Interviewer: The target is a DUF600 domain-containing protein from Bacillaceae, possibly just one domain of it: MFSIEQIKYIYCSYEEGLISNDFFYNINGKIVERHKLNDALINVENKDDFSYDTSVVRQKAIVKIINEDIKEMIKLCKEYNREMPTEIKLVYDVKTNKLTTDYKYELVHTIDSDETASSVARRWFEQVKREHI

The starting binder is a nanobody, numbered sequentially rather than by an antibody scheme: QVQLQESGGGLVQPGGSLRLSCAASGSTFFIIGMGWYRQVPGKERELVATIASNGRTNFADSARGRFTISRGNAKNTVYLQMNNLKPEDTAVYYCWSNRVLFLPRETWGQGTQVTVSS

The two are predicted to dock like this:
């Protein structure tokens, strides 16, 4: 199997009761959209003809897991009288087995009629991509 | 929702070997570690061995050198190879997984009995 240098980036938005998420990856130093994981294998020796599963079915399953966790977090915040974040950015580095999170509690996309949760998530993807030049 | 199913337990004589298997199913995408714990009646559950998603392993002192742990990719399966078994290894062995996303979660199997007796 190839090197397991994989980082998972998870974006979650919870503004005005609406849950939205998106995710993308760093695969061996290349920042790729969730359906383009195999683009990171171009020009890399691949002894086993390995490819990632980028099917819609798998991606929907991942989205479901993320949403289920957000819903449970909302429930726990209510039970313990804690404020629920409006935005969560999560980064999991498989190589180091480290997970980091960044929370916001103010409105992020709702304040600007030209933005959606998706546009904010896209801006983060582009920022991460620029930082890996 | 992760479900863990153990197999491979049983009765063995001292000095013998057993191979435990654990298959994870369900929402496995965010699993960051899997492994084995064991419990003797009347005692707390104790670590035997773990393997992280990056392949790094960890063993209790009592298991180090006699047990190996490995992970199969095809079925989200973890294996515990137990060699040179001793009567004190007699316990219920539980598969364990740790998932971390926004909330940390542990999942446990139902356990498989290992008995080492002459």
């Amino acid at each position: 199997m190839f090197s397991i240098e994989q980082i998972k980036y998870i974006y979650c938005s919870y503004e005005e009761g609406l849950i939205s998420n998106d995710f993308f990856y760093n695969i061996n130093g290349k920042i790729v959209e969730r359906h383009k994981l195999n683009d990171a294998l171009i020009n890399v020796e691949n002894k086993d003809d390995f490819s990632y599963d980028t099917s819609v079915v798998r991606q929907k399953a991942i989205v479901k897991i993320i949403n289920e966790d957000i819903k449970e977090m909302i429930k726990l915040c209510k039970e313990y009288n804690r404020e629920m974040p409006t935005e969560i950015k999560l980064v999991y580095d498989v190589k180091t087995n480290k997970l980091t999170t960044d929370y916001k509690y103010e409105l992020v996309h709702t304040i600007d009629s030209d933005e959606t949760a998706s546009s904010v998530a896209r801006r983060w993807f582009e920022q991460v991509k620029r930082e890996h030049i | 929702q992760v479900q863990l199913q153990e197999s491979g337990g049983g009765l063995v004589q001292p000095g013998g070997s057993l191979r435990l298997s654990c298959a994870a199913s369900g929402s496995t995408f965010f699993i960051i570690g899997m492994g084995w714990y064991r419990q003797v009646p009347g005692k707390e559950r104790e670590l035997v061995a773990t393997i992280a998603s990056n392949g790094r392993t960890n063993f209790a002192d009592s298991a180090r050198g006699r047990f190996t742990i490995s992970r199969g990719n095809a079925k989200n399966t973890v294996y515990l190879q137990m060699n040179n078994l001793k009567p004190e290894d007699t316990a219920v062995y539980y598969c364990w997984s740790n998932r971390v996303l926004f909330l940390p979660r542990e999942t446990w199997g139902q356990g498989t009995q290992v008995t080492v007796s002459s």

Where does it sit?

Designer: Its loops meet a helical stretch of the target, including Arg58, Ile62, Ile65, Ile66 and Asp69, and strands carrying Lys8, Ile10, Leu90 and Tyr92. All structures and outcomes here are model predictions, plausible but unverified by measurement. Each trial is compared with the parent, the best design so far.

Interviewer: What happens with Leu101Gly?

Designer: In CDR3, Leu101 rests against the target's Ile65, Ile66 and Asp69. The mutant ranks far worse and has no reliable pose. Glycine probably leaves that surface uncovered and loosens the loop.

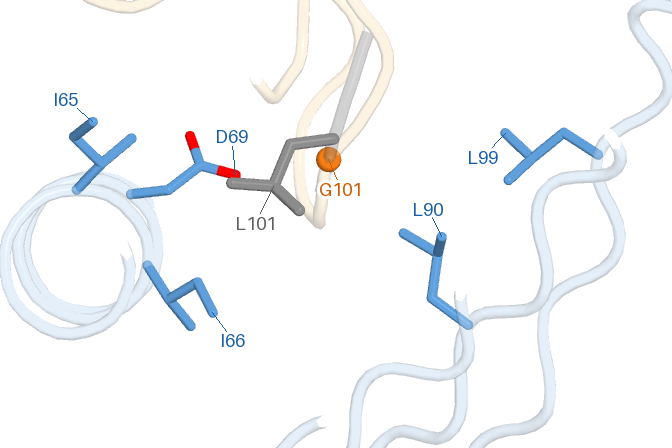
Leu101Gly near target Ile65, Ile66 and Asp69, with the old side chain gray, the new one orange and target residues blue. Only one of the repeated predictions is pictured each time, with dashes for its possible hydrogen bonds; a bond that most other predictions lack is treated as absent in the text.

Interviewer: And Phe30Trp with Asn54Gln?

Designer: Phe30, in CDR1, touches target Ile10, Ile65 and Ile66. Asn54, in CDR2, contacts target Lys95 and Asn97, hydrogen-bonding to the lysine's backbone. The pair underperforms badly in silico, and its placement is uncertain. Either larger side chain could be a poor fit.

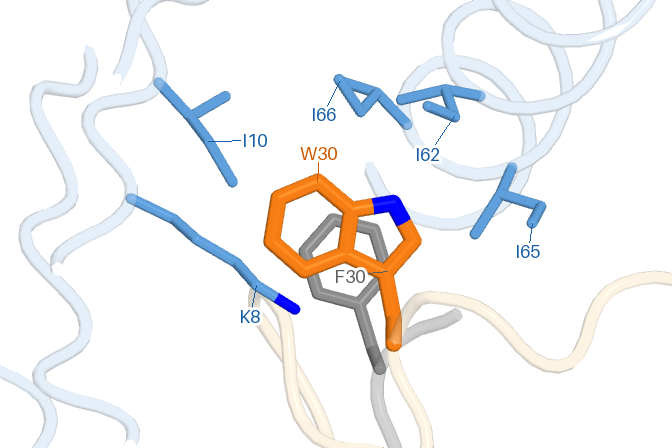
Phe30Trp beside target Ile10, Ile62, Ile65 and Ile66.

Interviewer: How does Arg99Trp fare?

Designer: This CDR3 arginine forms a salt bridge with target Asp69. The variant is predicted to bind worse. No dependable pose emerges, but losing the charge pair is a likely cause.

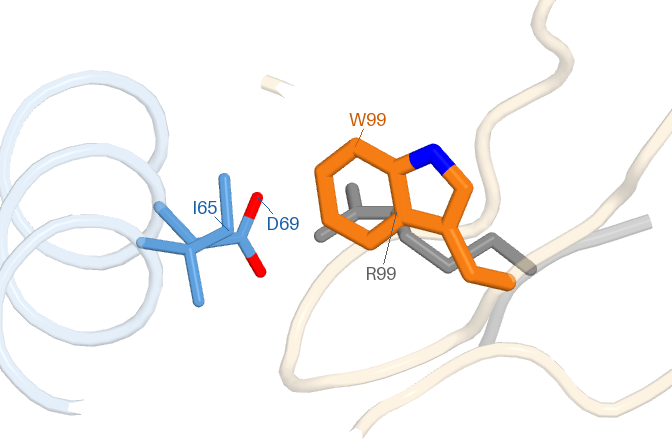
Arg99Trp with target Ile65 and Asp69.

Interviewer: What about Leu103Tyr?

Designer: Leu103, also in CDR3, hydrogen-bonds through its backbone to target Asp69 and lies against Glu72, Met73 and Leu76. The modelled interface deteriorates sharply, leaving no trustworthy pose. The ring may be too bulky for that stretch of helix.

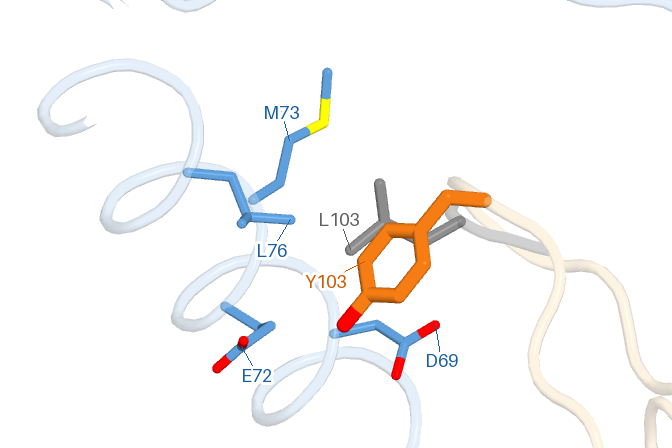
Leu103Tyr alongside target Asp69, Glu72, Met73 and Leu76.

Interviewer: And Leu101Phe together with Leu103Ile?

Designer: Between them, these leucines cover the target helix from Ile65 to Leu76. The design ranks far worse and cannot be placed reliably. Both replacements are hydrophobic, so shape probably matters, though their effects cannot be separated here.

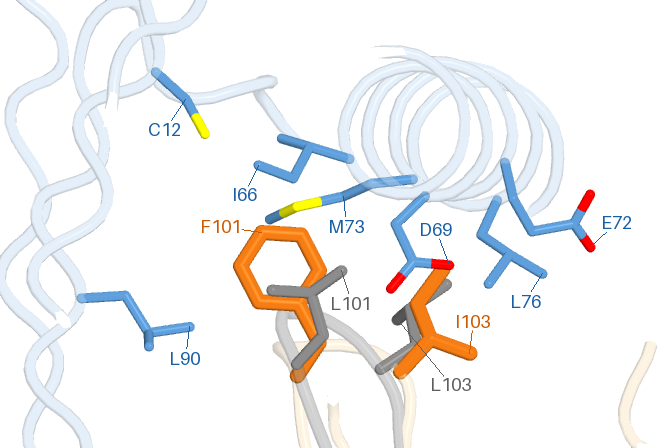
Leu101Phe and Leu103Ile among target Ile66, Asp69, Met73 and Leu76.

Interviewer: What do Phe30Tyr and Leu101Trp do?

Designer: Both original residues touch target Ile65 and Ile66, with Phe30 also reaching Ile10 and Leu101 reaching Asp69. Predicted binding is much worse, with no convincing pose. A hydroxyl among isoleucines, an oversized indole, or both could be responsible.

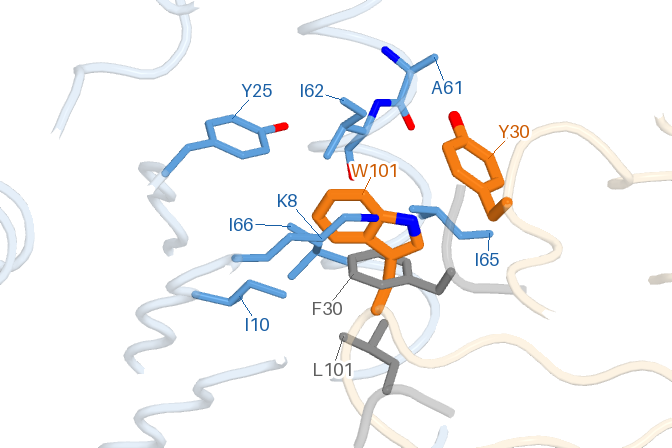
Phe30Tyr and Leu101Trp with target Ile10, Ile62, Ile65 and Ile66.

Interviewer: How about Arg105Ile?

Designer: Arg105 makes CDR3's other salt bridge to target Asp69. This mutant underperforms in silico, and its pose is uncertain. Taken with Arg99Trp, that suggests the aspartate favors having both positive partners.

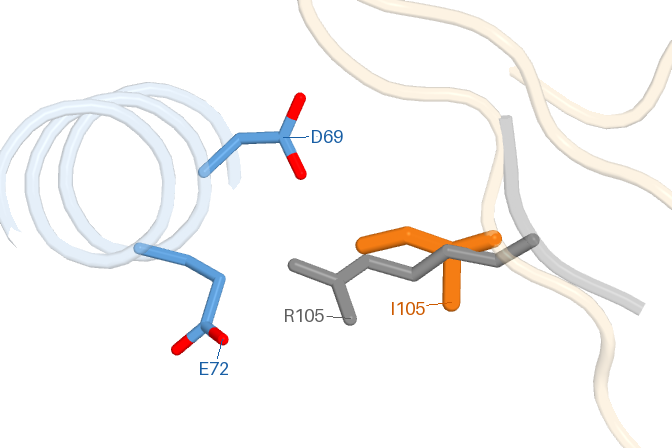
Arg105Ile near target Asp69 and Glu72.

Interviewer: What happens with Phe29Asp?

Designer: In CDR1, Phe29 lies against target Lys8, Tyr25, Arg58 and Ile62, with a backbone hydrogen bond to Lys8. The modelled interface improves, making this the new parent. Asp29 keeps that bond and the Ile62 contact, and forms a salt bridge with Arg58. Nearby, the binder's Phe30 gains target Lys8 and loses Ile66. An acid probably suits this positively charged patch better than a ring.

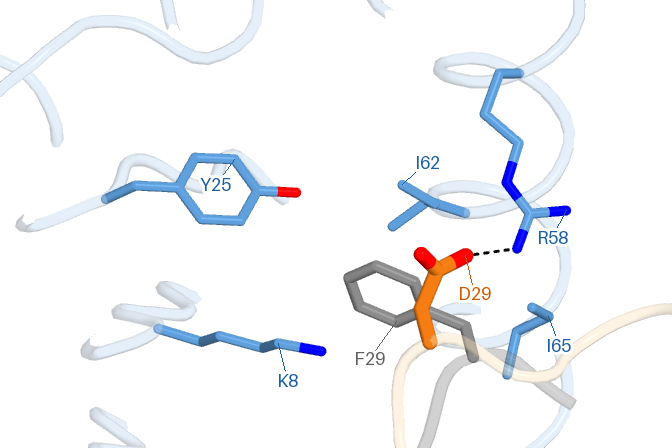
Phe29Asp amid target Lys8, Tyr25, Arg58 and Ile62.

Interviewer: And Gly26Phe?

Designer: This CDR1 glycine has no consistent contact with the target. The mutation ranks worse. Phenylalanine finds no steady partner either, but other contacts shift: binder Ser27 loses target Ile65, binder Arg99 gains it, and Asp29 adds a salt bridge to target Lys8. These changes do not clearly explain the result; the loop may need glycine's flexibility.

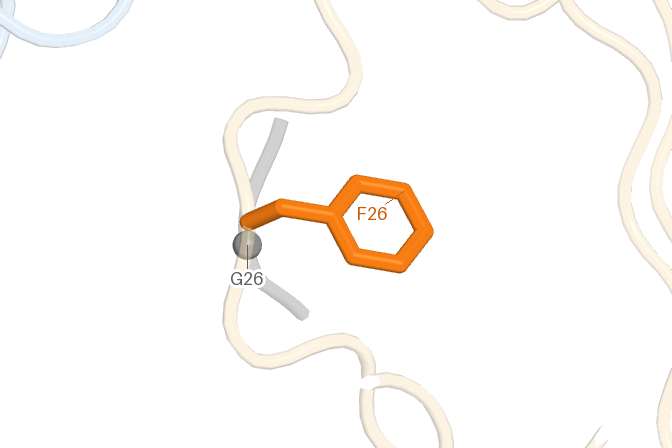
Gly26Phe, with no target residue close enough to draw.

Interviewer: What about Ser53Asn with Val100Met?

Designer: Ser53, in CDR2, hydrogen-bonds to target Tyr92 and Asn97, while Val100, in CDR3, touches target Leu99. The pair outperforms the parent in silico, and both mutations carry forward. Asn53 keeps only the Tyr92 bond, and Met100 still meets Leu99. The binder's Ile32 gains a backbone hydrogen bond to target Asn97, while Phe30 loses target Lys8. The loops may settle more favorably, but neither mutation can be credited alone.

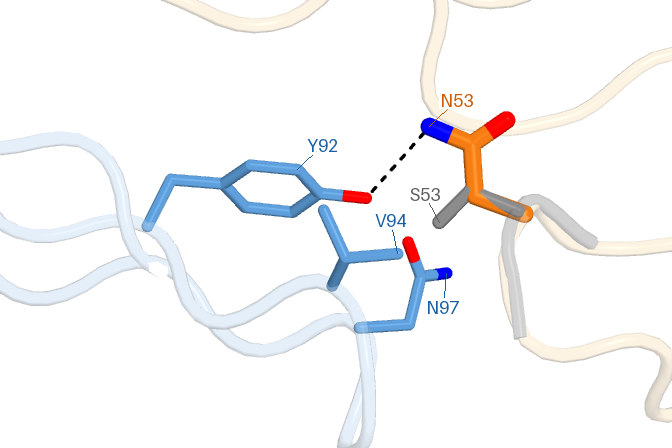
Ser53Asn beside target Tyr92, Val94 and Asn97.

Interviewer: How does Phe102Leu fare?

Designer: This CDR3 ring sits among target Ile66, Ile70, Ile88 and Leu90, and the residue's backbone hydrogen-bonds to Asp69. The variant is predicted to bind better and becomes the parent. Leu102 gives up Ile66, keeps the rest, and adds packing against target Cys12, Asp69 and Met73, while the binder's Leu103 loses Met73. A smaller, branched side chain seems to fit better between helix and strands.

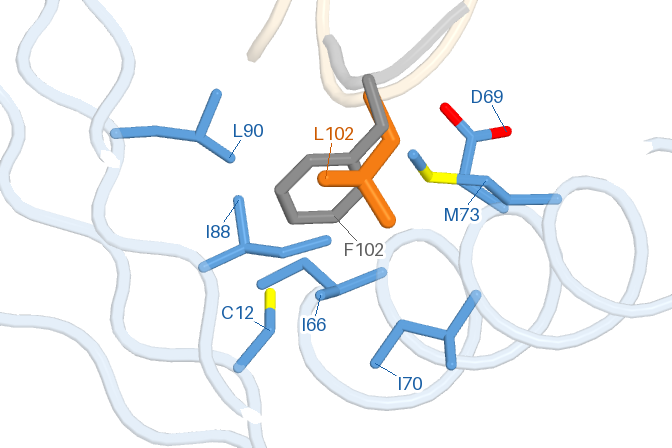
Phe102Leu among target Cys12, Ile70, Met73, Ile88 and Leu90.

Interviewer: And Ile32Val?

Designer: Ile32, in CDR1, leans on target Tyr92. The ranking is essentially unchanged, so the parent stays. Valine reaches the same tyrosine, suggesting the extra carbon contributes little.

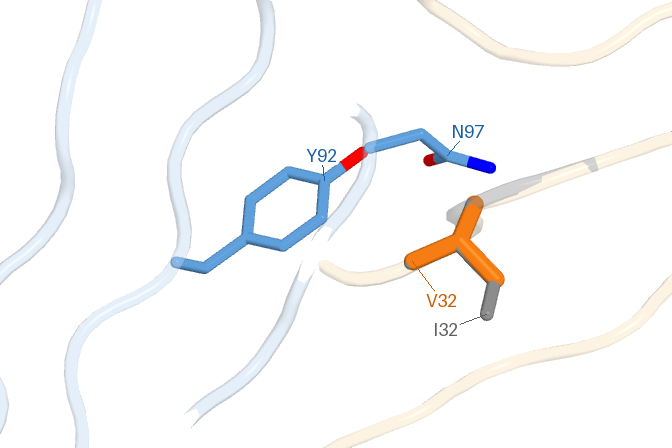
Ile32Val with target Tyr92 and Asn97.

Interviewer: What does Leu101Phe do on its own?

Designer: Leu101 still covers target Ile65, Ile66 and Asp69. With phenylalanine, the modelled interface deteriorates. The ring trades Ile65 for target Leu90, while binder Asn54 loses its packing against target Lys95 and Leu102 loses target Cys12. The added bulk probably nudges the binder out of its fit.

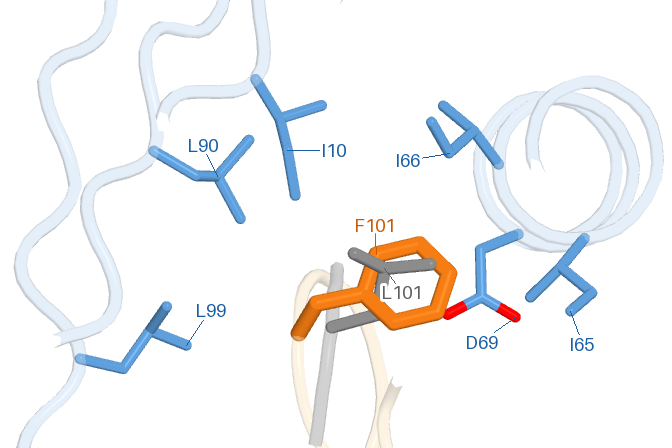
Leu101Phe near target Ile65, Ile66, Asp69 and Leu90.

Interviewer: And Leu103Tyr on this parent?

Designer: Here Leu103 touches target Glu72 and Leu76 and retains its backbone bond to Asp69. The mutant ranks worse. Tyrosine lies against Asp69 and Glu72, but the hydrogen bond and Leu76 contact disappear, and Leu102 loses target Cys12. A ring that displaces the loop would account for both trials of this mutation.

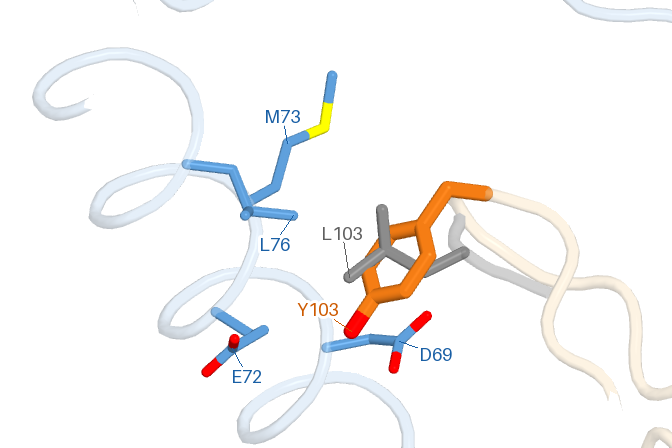
Leu103Tyr with target Asp69, Glu72, Met73 and Leu76.

Interviewer: How about Arg56Tyr?

Designer: Arg56, in CDR2, makes no lasting contact with the target. Predicted binding stays about the same, and the mutation is not kept. Tyrosine does not engage steadily either, so the position appears peripheral.

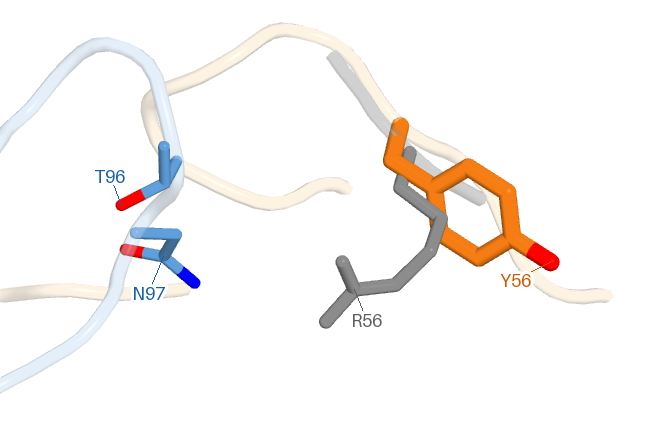
Arg56Tyr near target Thr96 and Asn97.

Interviewer: What happens with Phe30Lys?

Designer: In this parent, Phe30 nestles among target Ile10, Ile62, Ile65 and Ile66. The variant underperforms severely in silico and has no reliable pose. Burying a charge among those isoleucines is probably costly, as is losing the ring.

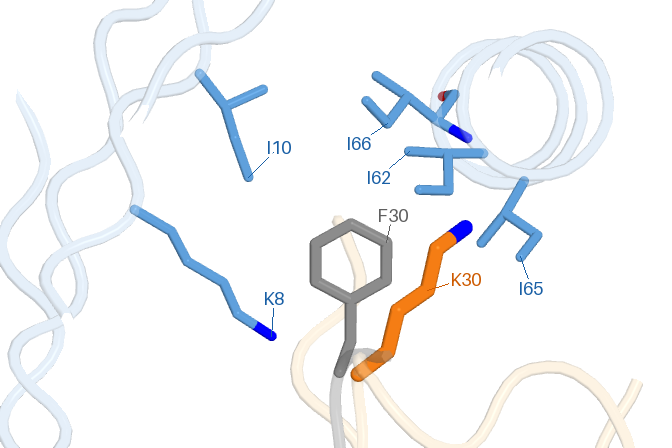
Phe30Lys, laid onto the parent's pose, with target Ile10, Ile62, Ile65 and Ile66.

Interviewer: Which design comes out best overall?

Designer: The one carrying Phe29Asp, Ser53Asn, Val100Met and Phe102Leu. It ranks far better than the start, and its interface is predicted with moderate confidence. Its sequence is: QVQLQESGGGLVQPGGSLRLSCAASGSTDFIIGMGWYRQVPGKERELVATIANNGRTNFADSARGRFTISRGNAKNTVYLQMNNLKPEDTAVYYCWSNRMLLLPRETWGQGTQVTVSS

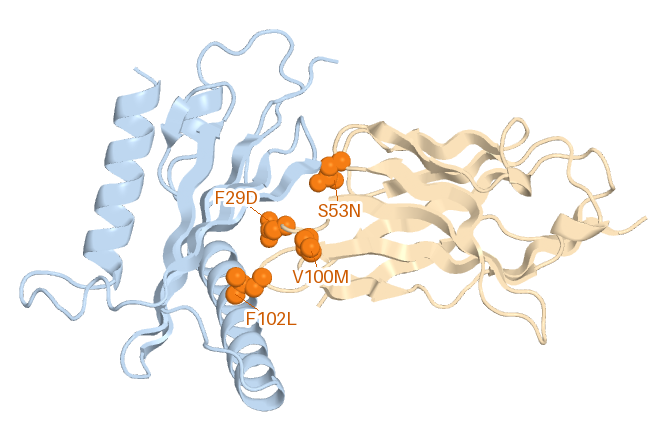
The whole final complex, with the target pale blue, the binder pale orange and side chains that differ from the start as orange spheres.

Interviewer: So what does this target want from a binder?

Designer: The predictions favor closely fitted hydrophobic side chains with complementary charges beside them. In CDR3, that means leucines at 101, 102 and 103 along the target helix. The backbones of 102 and 103 hydrogen-bond to target Asp69, which also pairs with the binder's Arg99 and Arg105. In CDR1, they favor phenylalanine at 30 against the target's isoleucines and aspartate at 29 facing target Arg58.

Asn53 and Met100, meeting target Tyr92 and Leu99, are supported only as a pair, while valine at 32 and tyrosine at 56 make little difference. The predictions argue against aromatic rings at 26, 101 or 103, glycine at 101, lysine at 30, and hydrophobic replacements for either arginine that pairs with Asp69.